Side-chain preferences of a nanobody against an XRE family regulator

The surface that the nanobody covers on its target, an XRE family transcriptional regulator from Burkholderiaceae, is formed by several helices and nearby loops. It mixes leucines with charged and polar residues. The starting design meets it through all three complementarity-determining regions (CDRs) and part of the framework. All structures and binding outcomes described here come from computation rather than measurement.

Target sequence: MPIHYKHPPAKNLADLKAELGLTGKQMADLCWLAGDQHWRKYTNPRDPRPMSAQMLFTMMAQLELDKETLERIFERMRRAGAEFSPVPDGEQQP

Starting nanobody: QVQLQESGGGLVQPGGSLRLSCAASGTVFKDGPVGWYRQAPGKERELVASILNVYFITYAESVEGRFTISRDNVKNTLYLQMNSLKPEDTAMYYCRDYRSKSWGQGTQVTVSS

Modelled complex:
């Protein structure tokens, strides 16, 4: 059965960023956006970019899942042939 | 209900160190998003450091390299090691559990000569 998805309103995404206390760069990192991608495109009050279900899932999974589960998912990604490694603790921020 | 209690604040000279603790009861912190915030008089509460998961730890730019957040899931305690303290670090410090949206009552840190 396909998933019906409607992206969150931009205000809800802005509220989430405020609740987490993160910068736009840190929010982009949480969503695995490339370093030049900007979180503010999704929270623009006039013309927000719709957030994809994949981007939202990536963010929510990291907030919800425990260490063991995240590690199993990363291992499945590697077994599928991806080169993937998270940044080690204490090195993920400039 | 999660109950959070901060401790370890105090008066310290510039360049000094303090270690804050946040003990949780009720629901355990284990692997859930947690953070330290601070609020100076007349200012908004701001994030100081967070652990969103074991691979995503953040620091405010103003404290990076000086402060270290950590947690002990066995003791259900969140820590903030604060080194090289500056007068601008003076604030009430709060811990937060994001899932329950709970705050502690705060512990005062005062950095003055």
């Amino acid at each position: 059965m396909p998933i019906h998805y409607k992206h969150p309103p931009a205000k809800n995404l802005a509220d989430l960023k405020a609740e987490l206390g993160l910068t736009g760069k840190q929010m982009a990192d949480l969503c695995w956006l490339a370093g030049d991608q900007h979180w503010r495109k999704y929270t623009n009050p006039r013309d927000p970019r719709p957030m994809s279900a994949q981007m939202l899932f990536t963010m929510m999974a990291q907030l919800e899942l425990d260490k063991e589960t995240l590690e199993r998912i990363f291992e499945r990604m590697r077994r599928a042939g991806a080169e993937f490694s998270p940044v080690p603790d204490g090195e993920q921020q400039p | 209900q999660v109950q959070l209690q901060e401790s370890g604040g105090g008066l310290v000279q510039p360049g000094g160190s303090l270690r804050l603790s946040c003990a949780a009861s009720g629901t355990v912190f284990k692997d859930g998003p947690v953070g330290w915030y601070r609020q100076a008089p007349g200012k908004e509460r701001e994030l100081v450091a967070s652990i969103l998961n074991v691979y995503f730890i953040t620091y405010a730019e103003s404290v990076e390299g000086r402060f270290t957040i950590s947690r002990d899931n066995v003791k259900n305690t969140l820590y903030l090691q604060m080194n090289s303290l500056k007068p601008e670090d003076t604030a009430m410090y709060y811990c937060r559990d994001y899932r329950s949206k709970s705050w502690g009552q705060g512990t005062q840190v005062t950095v003055s000569s």

Residues are numbered sequentially along each chain, without an antibody numbering scheme. Each round makes substitutions in the best nanobody so far, called the reference, and is judged against it.

In the first round, Asp31→His + Thr58→Asp is predicted to strongly disfavor binding. In the reference, Asp31 of CDR1 lies against the target's Asp66 and Lys67, and Thr58 of CDR2 against its Leu22 and Gln26. The variant has no reliable modelled placement. A carboxylate beside a leucine may be costly, but neither substitution is isolated.

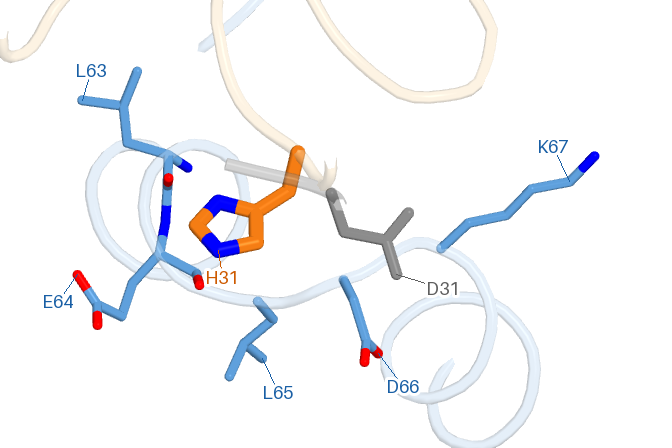
Asp31→His near target Asp66 and Lys67, with the old side chain in gray, the new one in orange and target residues in blue. Here and below, any dashes link polar atoms that lie close in one sampled model; some don't hold up in repeat predictions, and the text doesn't count them.

By the model's reckoning, the Val54→Gln + Ile57→Tyr variant is a stronger binder, and it becomes the reference. Like valine, Gln54 rests on target Lys67, but its amide adds a hydrogen bond to that residue's backbone, while its own backbone bonds to target Gln93. Tyr57 trades a backbone hydrogen bond to target Gln92 for packing against Gln93 and Pro94. Together these CDR2 changes apparently outweigh the loss of binder Tyr55's hydrogen bond to target Glu71.

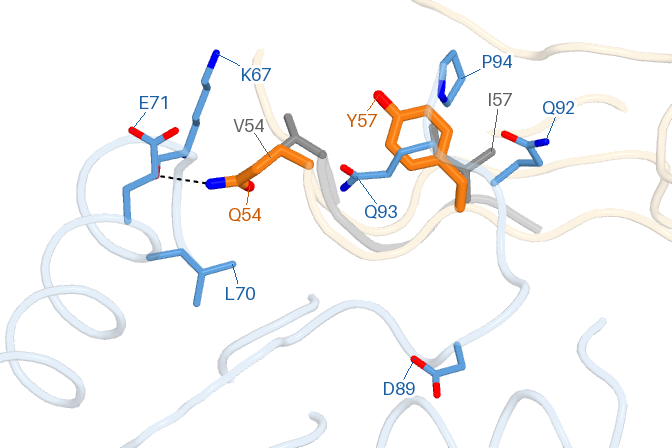
Val54→Gln + Ile57→Tyr with target Lys67, Gln92, Gln93 and Pro94.

If we introduce Phe56→Tyr, we expect steady binding. The CDR2 ring still lies on target Asp29 and Leu30, and hydrogen bonds appear from Tyr56 to the target's Gln26 backbone and from framework Tyr37 to its Leu20 backbone. These may merely replace bonds to water. The reference keeps phenylalanine.

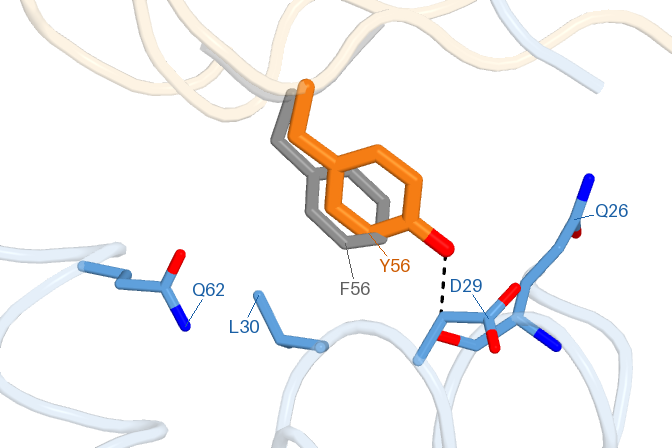
Phe56→Tyr with target Gln26, Asp29 and Leu30.

Gln54→Tyr + Phe56→His + Tyr57→Val within CDR2 heavily disfavors predicted binding. It removes the amide bonded to target Lys67, puts a more polar ring beside Leu30 and shrinks the side chain on Gln93 and Pro94. No dependable complex emerges, and any of these changes could be responsible.

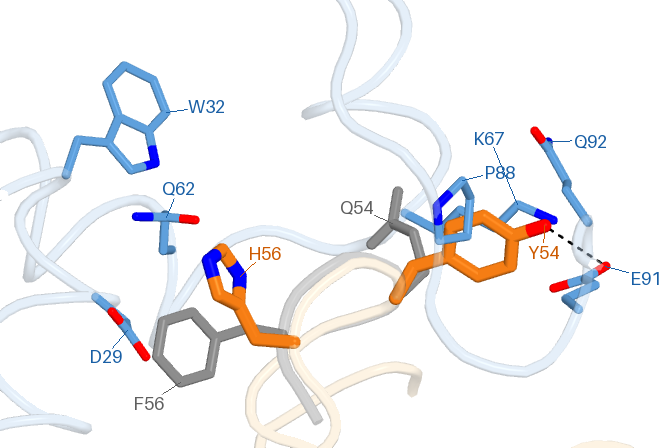
Gln54→Tyr + Phe56→His with target Asp29, Gln62 and Lys67.

The Tyr57→Ser + Lys101→Glu variant is modelled as a far weaker binder, with an uncertain placement. Serine cannot reproduce the ring's coverage of target Gln93 and Pro94. Lys101 of CDR3 only grazes target Glu19, but glutamate there would bring like charges together. Either effect could contribute.

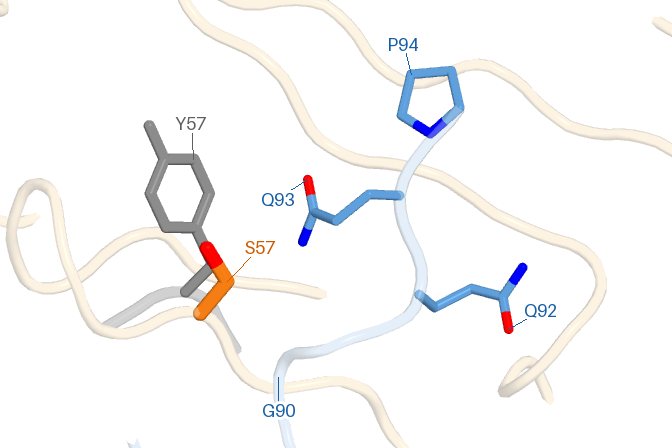
Tyr57→Ser with target Gln92, Gln93 and Pro94.

With Phe56→Met, we expect looser binding. Methionine retains the contacts with target Asp29 and Leu30 and also reaches Gln26, but the neighboring binder Tyr57 leaves target Pro94. A flexible chain probably fits this site less well than a flat, rigid ring.

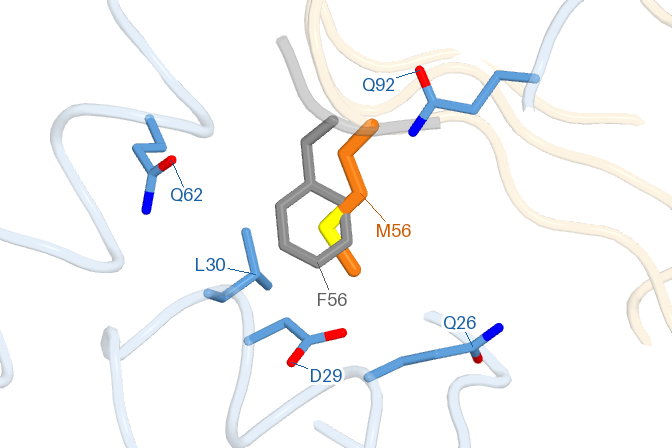
Phe56→Met with target Gln26, Asp29 and Leu30.

Phe56→Ala is computed to strongly disfavor binding. Alanine only brushes target Leu30 and Gln62, and the nanobody shifts. Binder Leu47 and Leu52 part from target Gly21 and Leu63, respectively, and binder Asn53 moves its hydrogen bond from the backbone of target Gln62 to the side chain. New bonds to target Gln26 and Glu71 do not compensate, suggesting that the ring helps seat the whole interface.

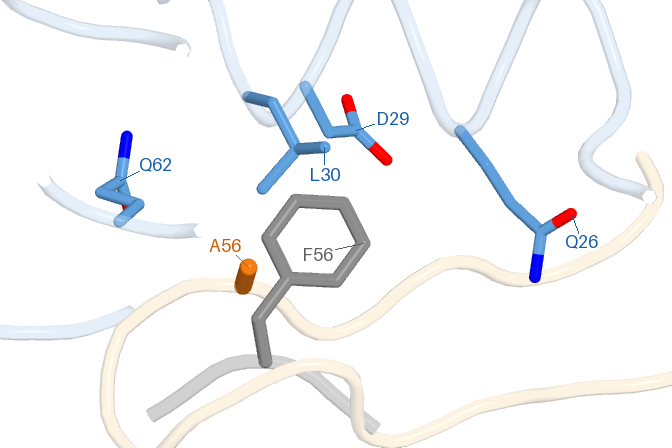
Phe56→Ala with target Asp29, Leu30 and Gln62.

According to the model, the Asn53→Val variant is a much weaker binder, and it cannot be placed with confidence. In the reference, this CDR2 asparagine hydrogen-bonds to the backbone of target Gln62 and touches Leu70. Valine's branched hydrocarbon cannot make that bond, a likely reason for the loss.

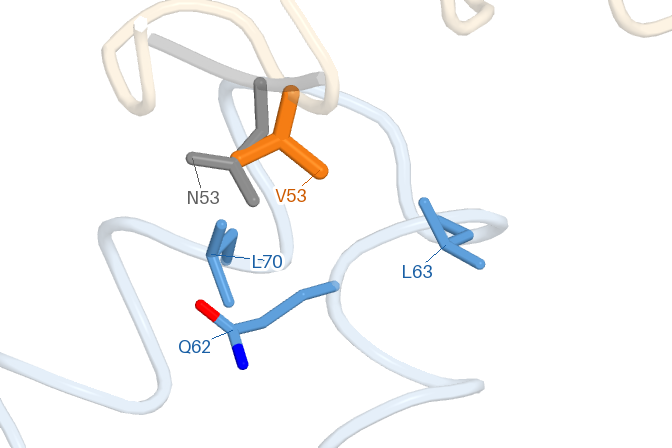
Asn53→Val, overlaid on the reference's pose, with target Gln62, Leu63 and Leu70.

Introducing Asp31→Asn should, by the prediction, loosen binding. Aspartate sits close to the like charges of target Asp66 and Glu68, so neutralizing it might seem helpful. However, it also packs against target Lys67 and hydrogen-bonds to its backbone, whereas asparagine touches only Asp66. Engagement of the lysine seems to matter more than relief of repulsion.

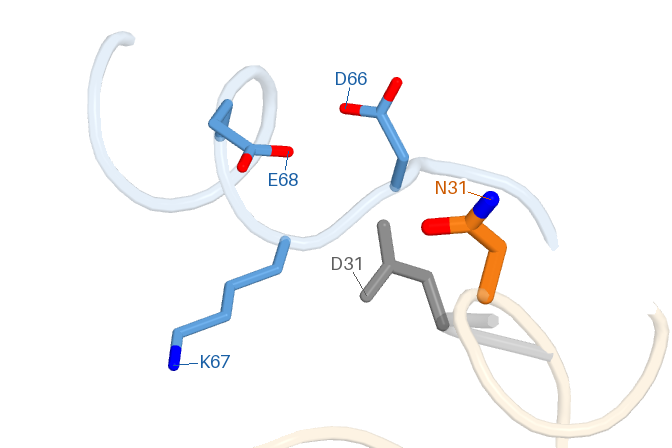
Asp31→Asn with target Asp66, Lys67 and Glu68.

Thr58→Pro favors predicted binding and is carried into the reference. Proline covers the same target residues as threonine, Leu22 and Gln26. Elsewhere, framework Tyr37 gains hydrogen bonds to the backbone of target Glu19 and Leu20, while binder Tyr57 loses target Pro94. Proline's nonpolar ring may suit the leucine and stiffen CDR2 in a useful shape.

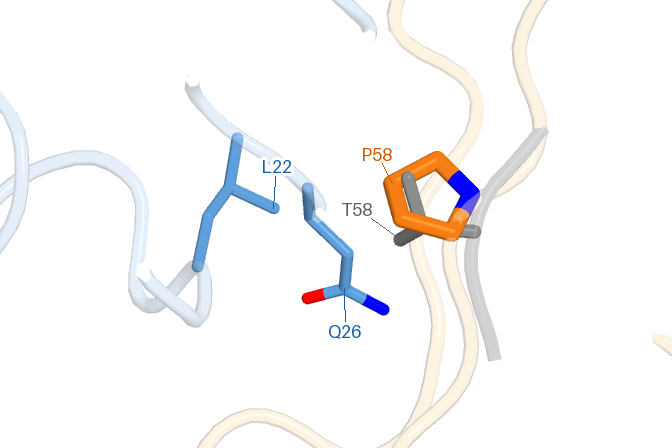
Thr58→Pro with target Leu22 and Gln26.

The model rates the Asp31→Val + Tyr59→Gly variant a far weaker binder and finds no convincing complex. Valine puts a nonpolar group beside the target's charged Asp66, Lys67 and Glu68. Tyr59 bonds to target Gln26 through its backbone, which glycine retains but may make too mobile. The two effects cannot be separated.

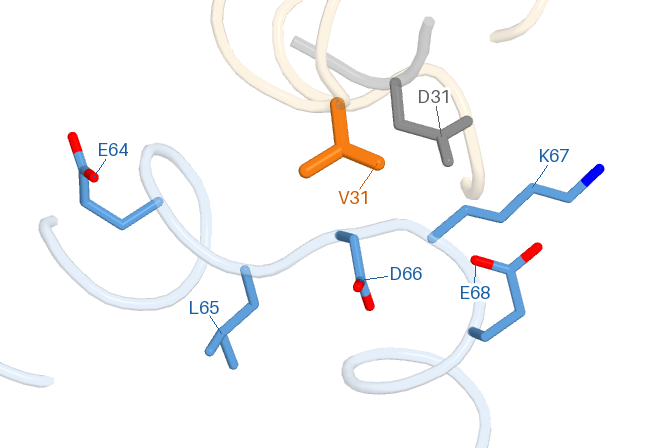
Asp31→Val, overlaid on the reference's pose, with target Asp66, Lys67 and Glu68.

If we introduce Tyr55→Asn, the model shows looser binding. This CDR2 tyrosine spans a hydrophobic patch of target Leu70, Phe74 and Pro86. The smaller, polar asparagine reaches only Pro86, and binder Leu52 also loses target Leu30. Reduced nonpolar coverage is the probable cause.

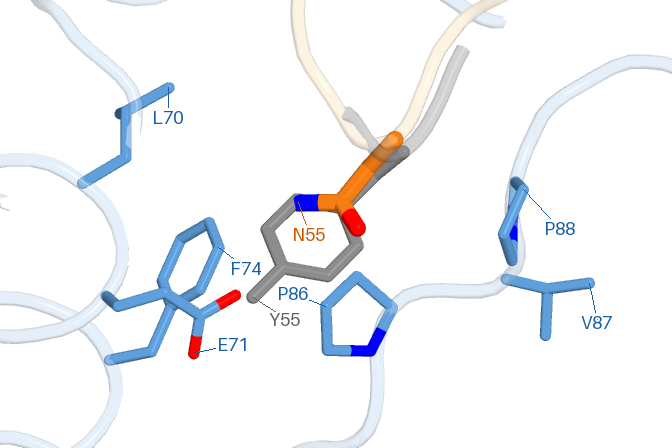
Tyr55→Asn with target Leu70, Phe74 and Pro86.

Leu52→Thr + Tyr57→His + Tyr59→Thr within CDR2 is predicted to disfavor binding severely, leaving the placement unresolved. In the reference, Leu52 nestles among target Leu22, Leu30 and Leu63, Tyr57 rests on Asp89, and Tyr59's backbone bonds to Gln26. A shorter, polar threonine plausibly suits the leucine cluster poorly, although the other substitutions may share the cost.

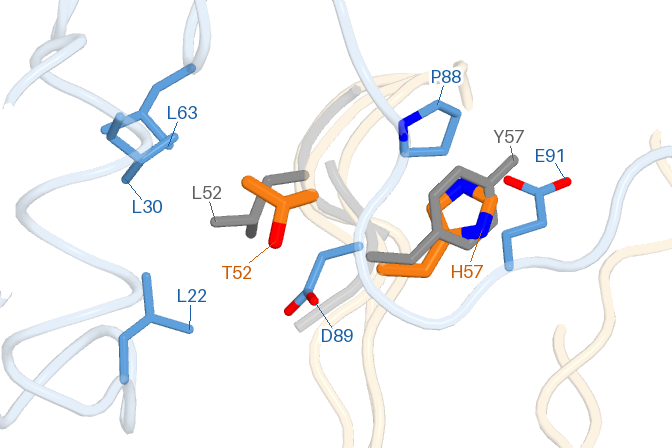
Leu52→Thr + Tyr57→His with target Leu22, Leu30, Leu63 and Asp89.

By the model's estimate, the Ser50→Tyr + Leu52→Ala variant is a much weaker binder, again without a trustworthy pose. Alanine would leave the target's leucine cluster underfilled, while tyrosine may crowd the spot where Ser50 just reaches target Leu22. Adding bulk nearby does not appear to replace Leu52, though neither change is tested alone.

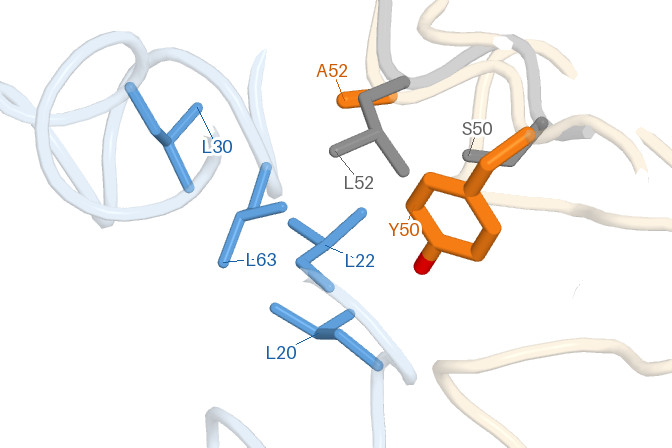
Ser50→Tyr + Leu52→Ala with target Leu22, Leu30 and Leu63.

With Phe56→Tyr + Tyr57→Arg + Arg96→Lys, we expect tighter binding, and all three enter the reference. Tyr56 stays on target Leu30 and bonds to the Gln26 backbone, though it no longer packs against Asp29. Arg57, like the tyrosine before it, contacts target Asp89, now offering a complementary charge, although no salt bridge is seen. In CDR3, Lys96 hydrogen-bonds to the backbone of target Glu19, which arginine only skimmed in the previous reference. Phe56→Tyr alone was neutral earlier, hinting at a role for the other two or for the combination.

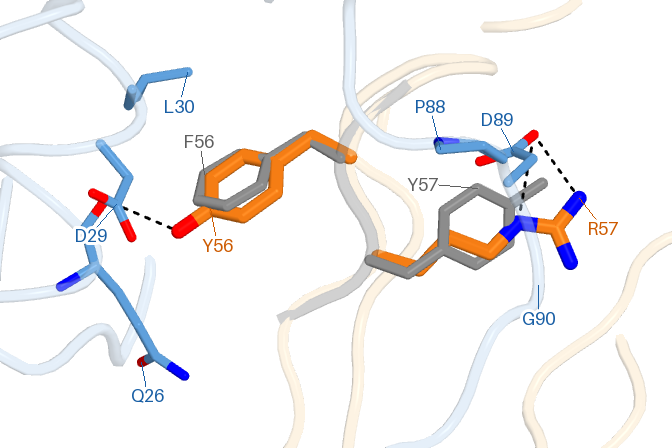
Phe56→Tyr + Tyr57→Arg with target Gln26, Leu30 and Asp89.

Tyr98→Gly within CDR3 disfavors binding in the model. Tyrosine packs against target Leu20 and bonds to its backbone, whereas glycine makes no lasting contact. Binder Arg99 also loses its hydrogen bond to the target's Leu63 backbone, perhaps because the loop loosens. A new salt bridge from binder Lys101 to target Glu19 does not make up the difference.

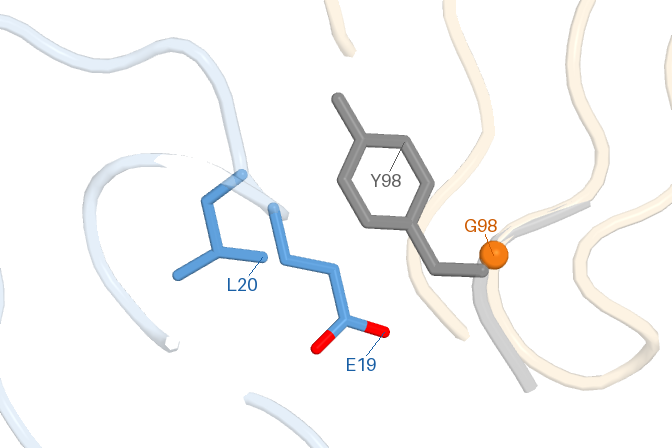
Tyr98→Gly with target Glu19 and Leu20.

The best design overall carries Val54→Gln + Phe56→Tyr + Ile57→Arg + Thr58→Pro + Arg96→Lys. Its interface is confidently modelled, and it is predicted to bind far better than the starting nanobody.

Final nanobody: QVQLQESGGGLVQPGGSLRLSCAASGTVFKDGPVGWYRQAPGKERELVASILNQYYRPYAESVEGRFTISRDNVKNTLYLQMNSLKPEDTAMYYCKDYRSKSWGQGTQVTVSS

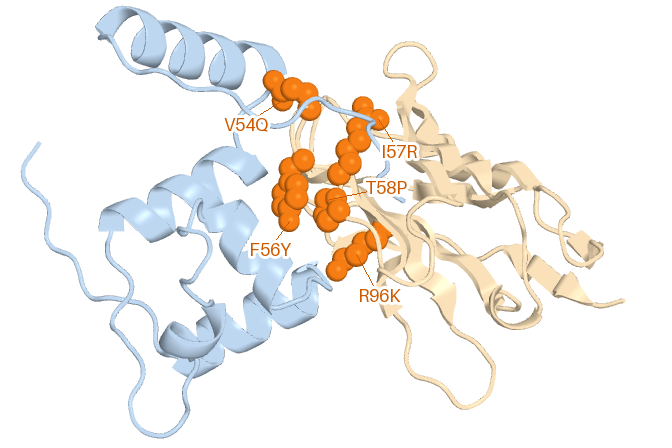
The final complex, with the target in pale blue, the binder in pale orange and side chains that differ from the start as orange spheres.

Against this target, the predictions favor a CDR2 that covers the hydrophobic patches: aromatic rings at binder position 55, over target Leu70, Phe74 and Pro86, and at 56, over Leu30, with proline at 58 beside Leu22. Leucine at 52 also seems important, though it is only changed in combination. Around this core, they favor binder Asp31 against target Lys67, and side chains that bond to the target's backbone, notably Asn53 to Gln62 and Tyr98 to Leu20. Gln54, Arg57 and Lys96 suit their polar surroundings, but are supported only as parts of combined changes. The predictions argue against replacing the rings with small or flexible residues, removing the amide at 53, or neutralizing Asp31 merely because acidic target residues lie nearby.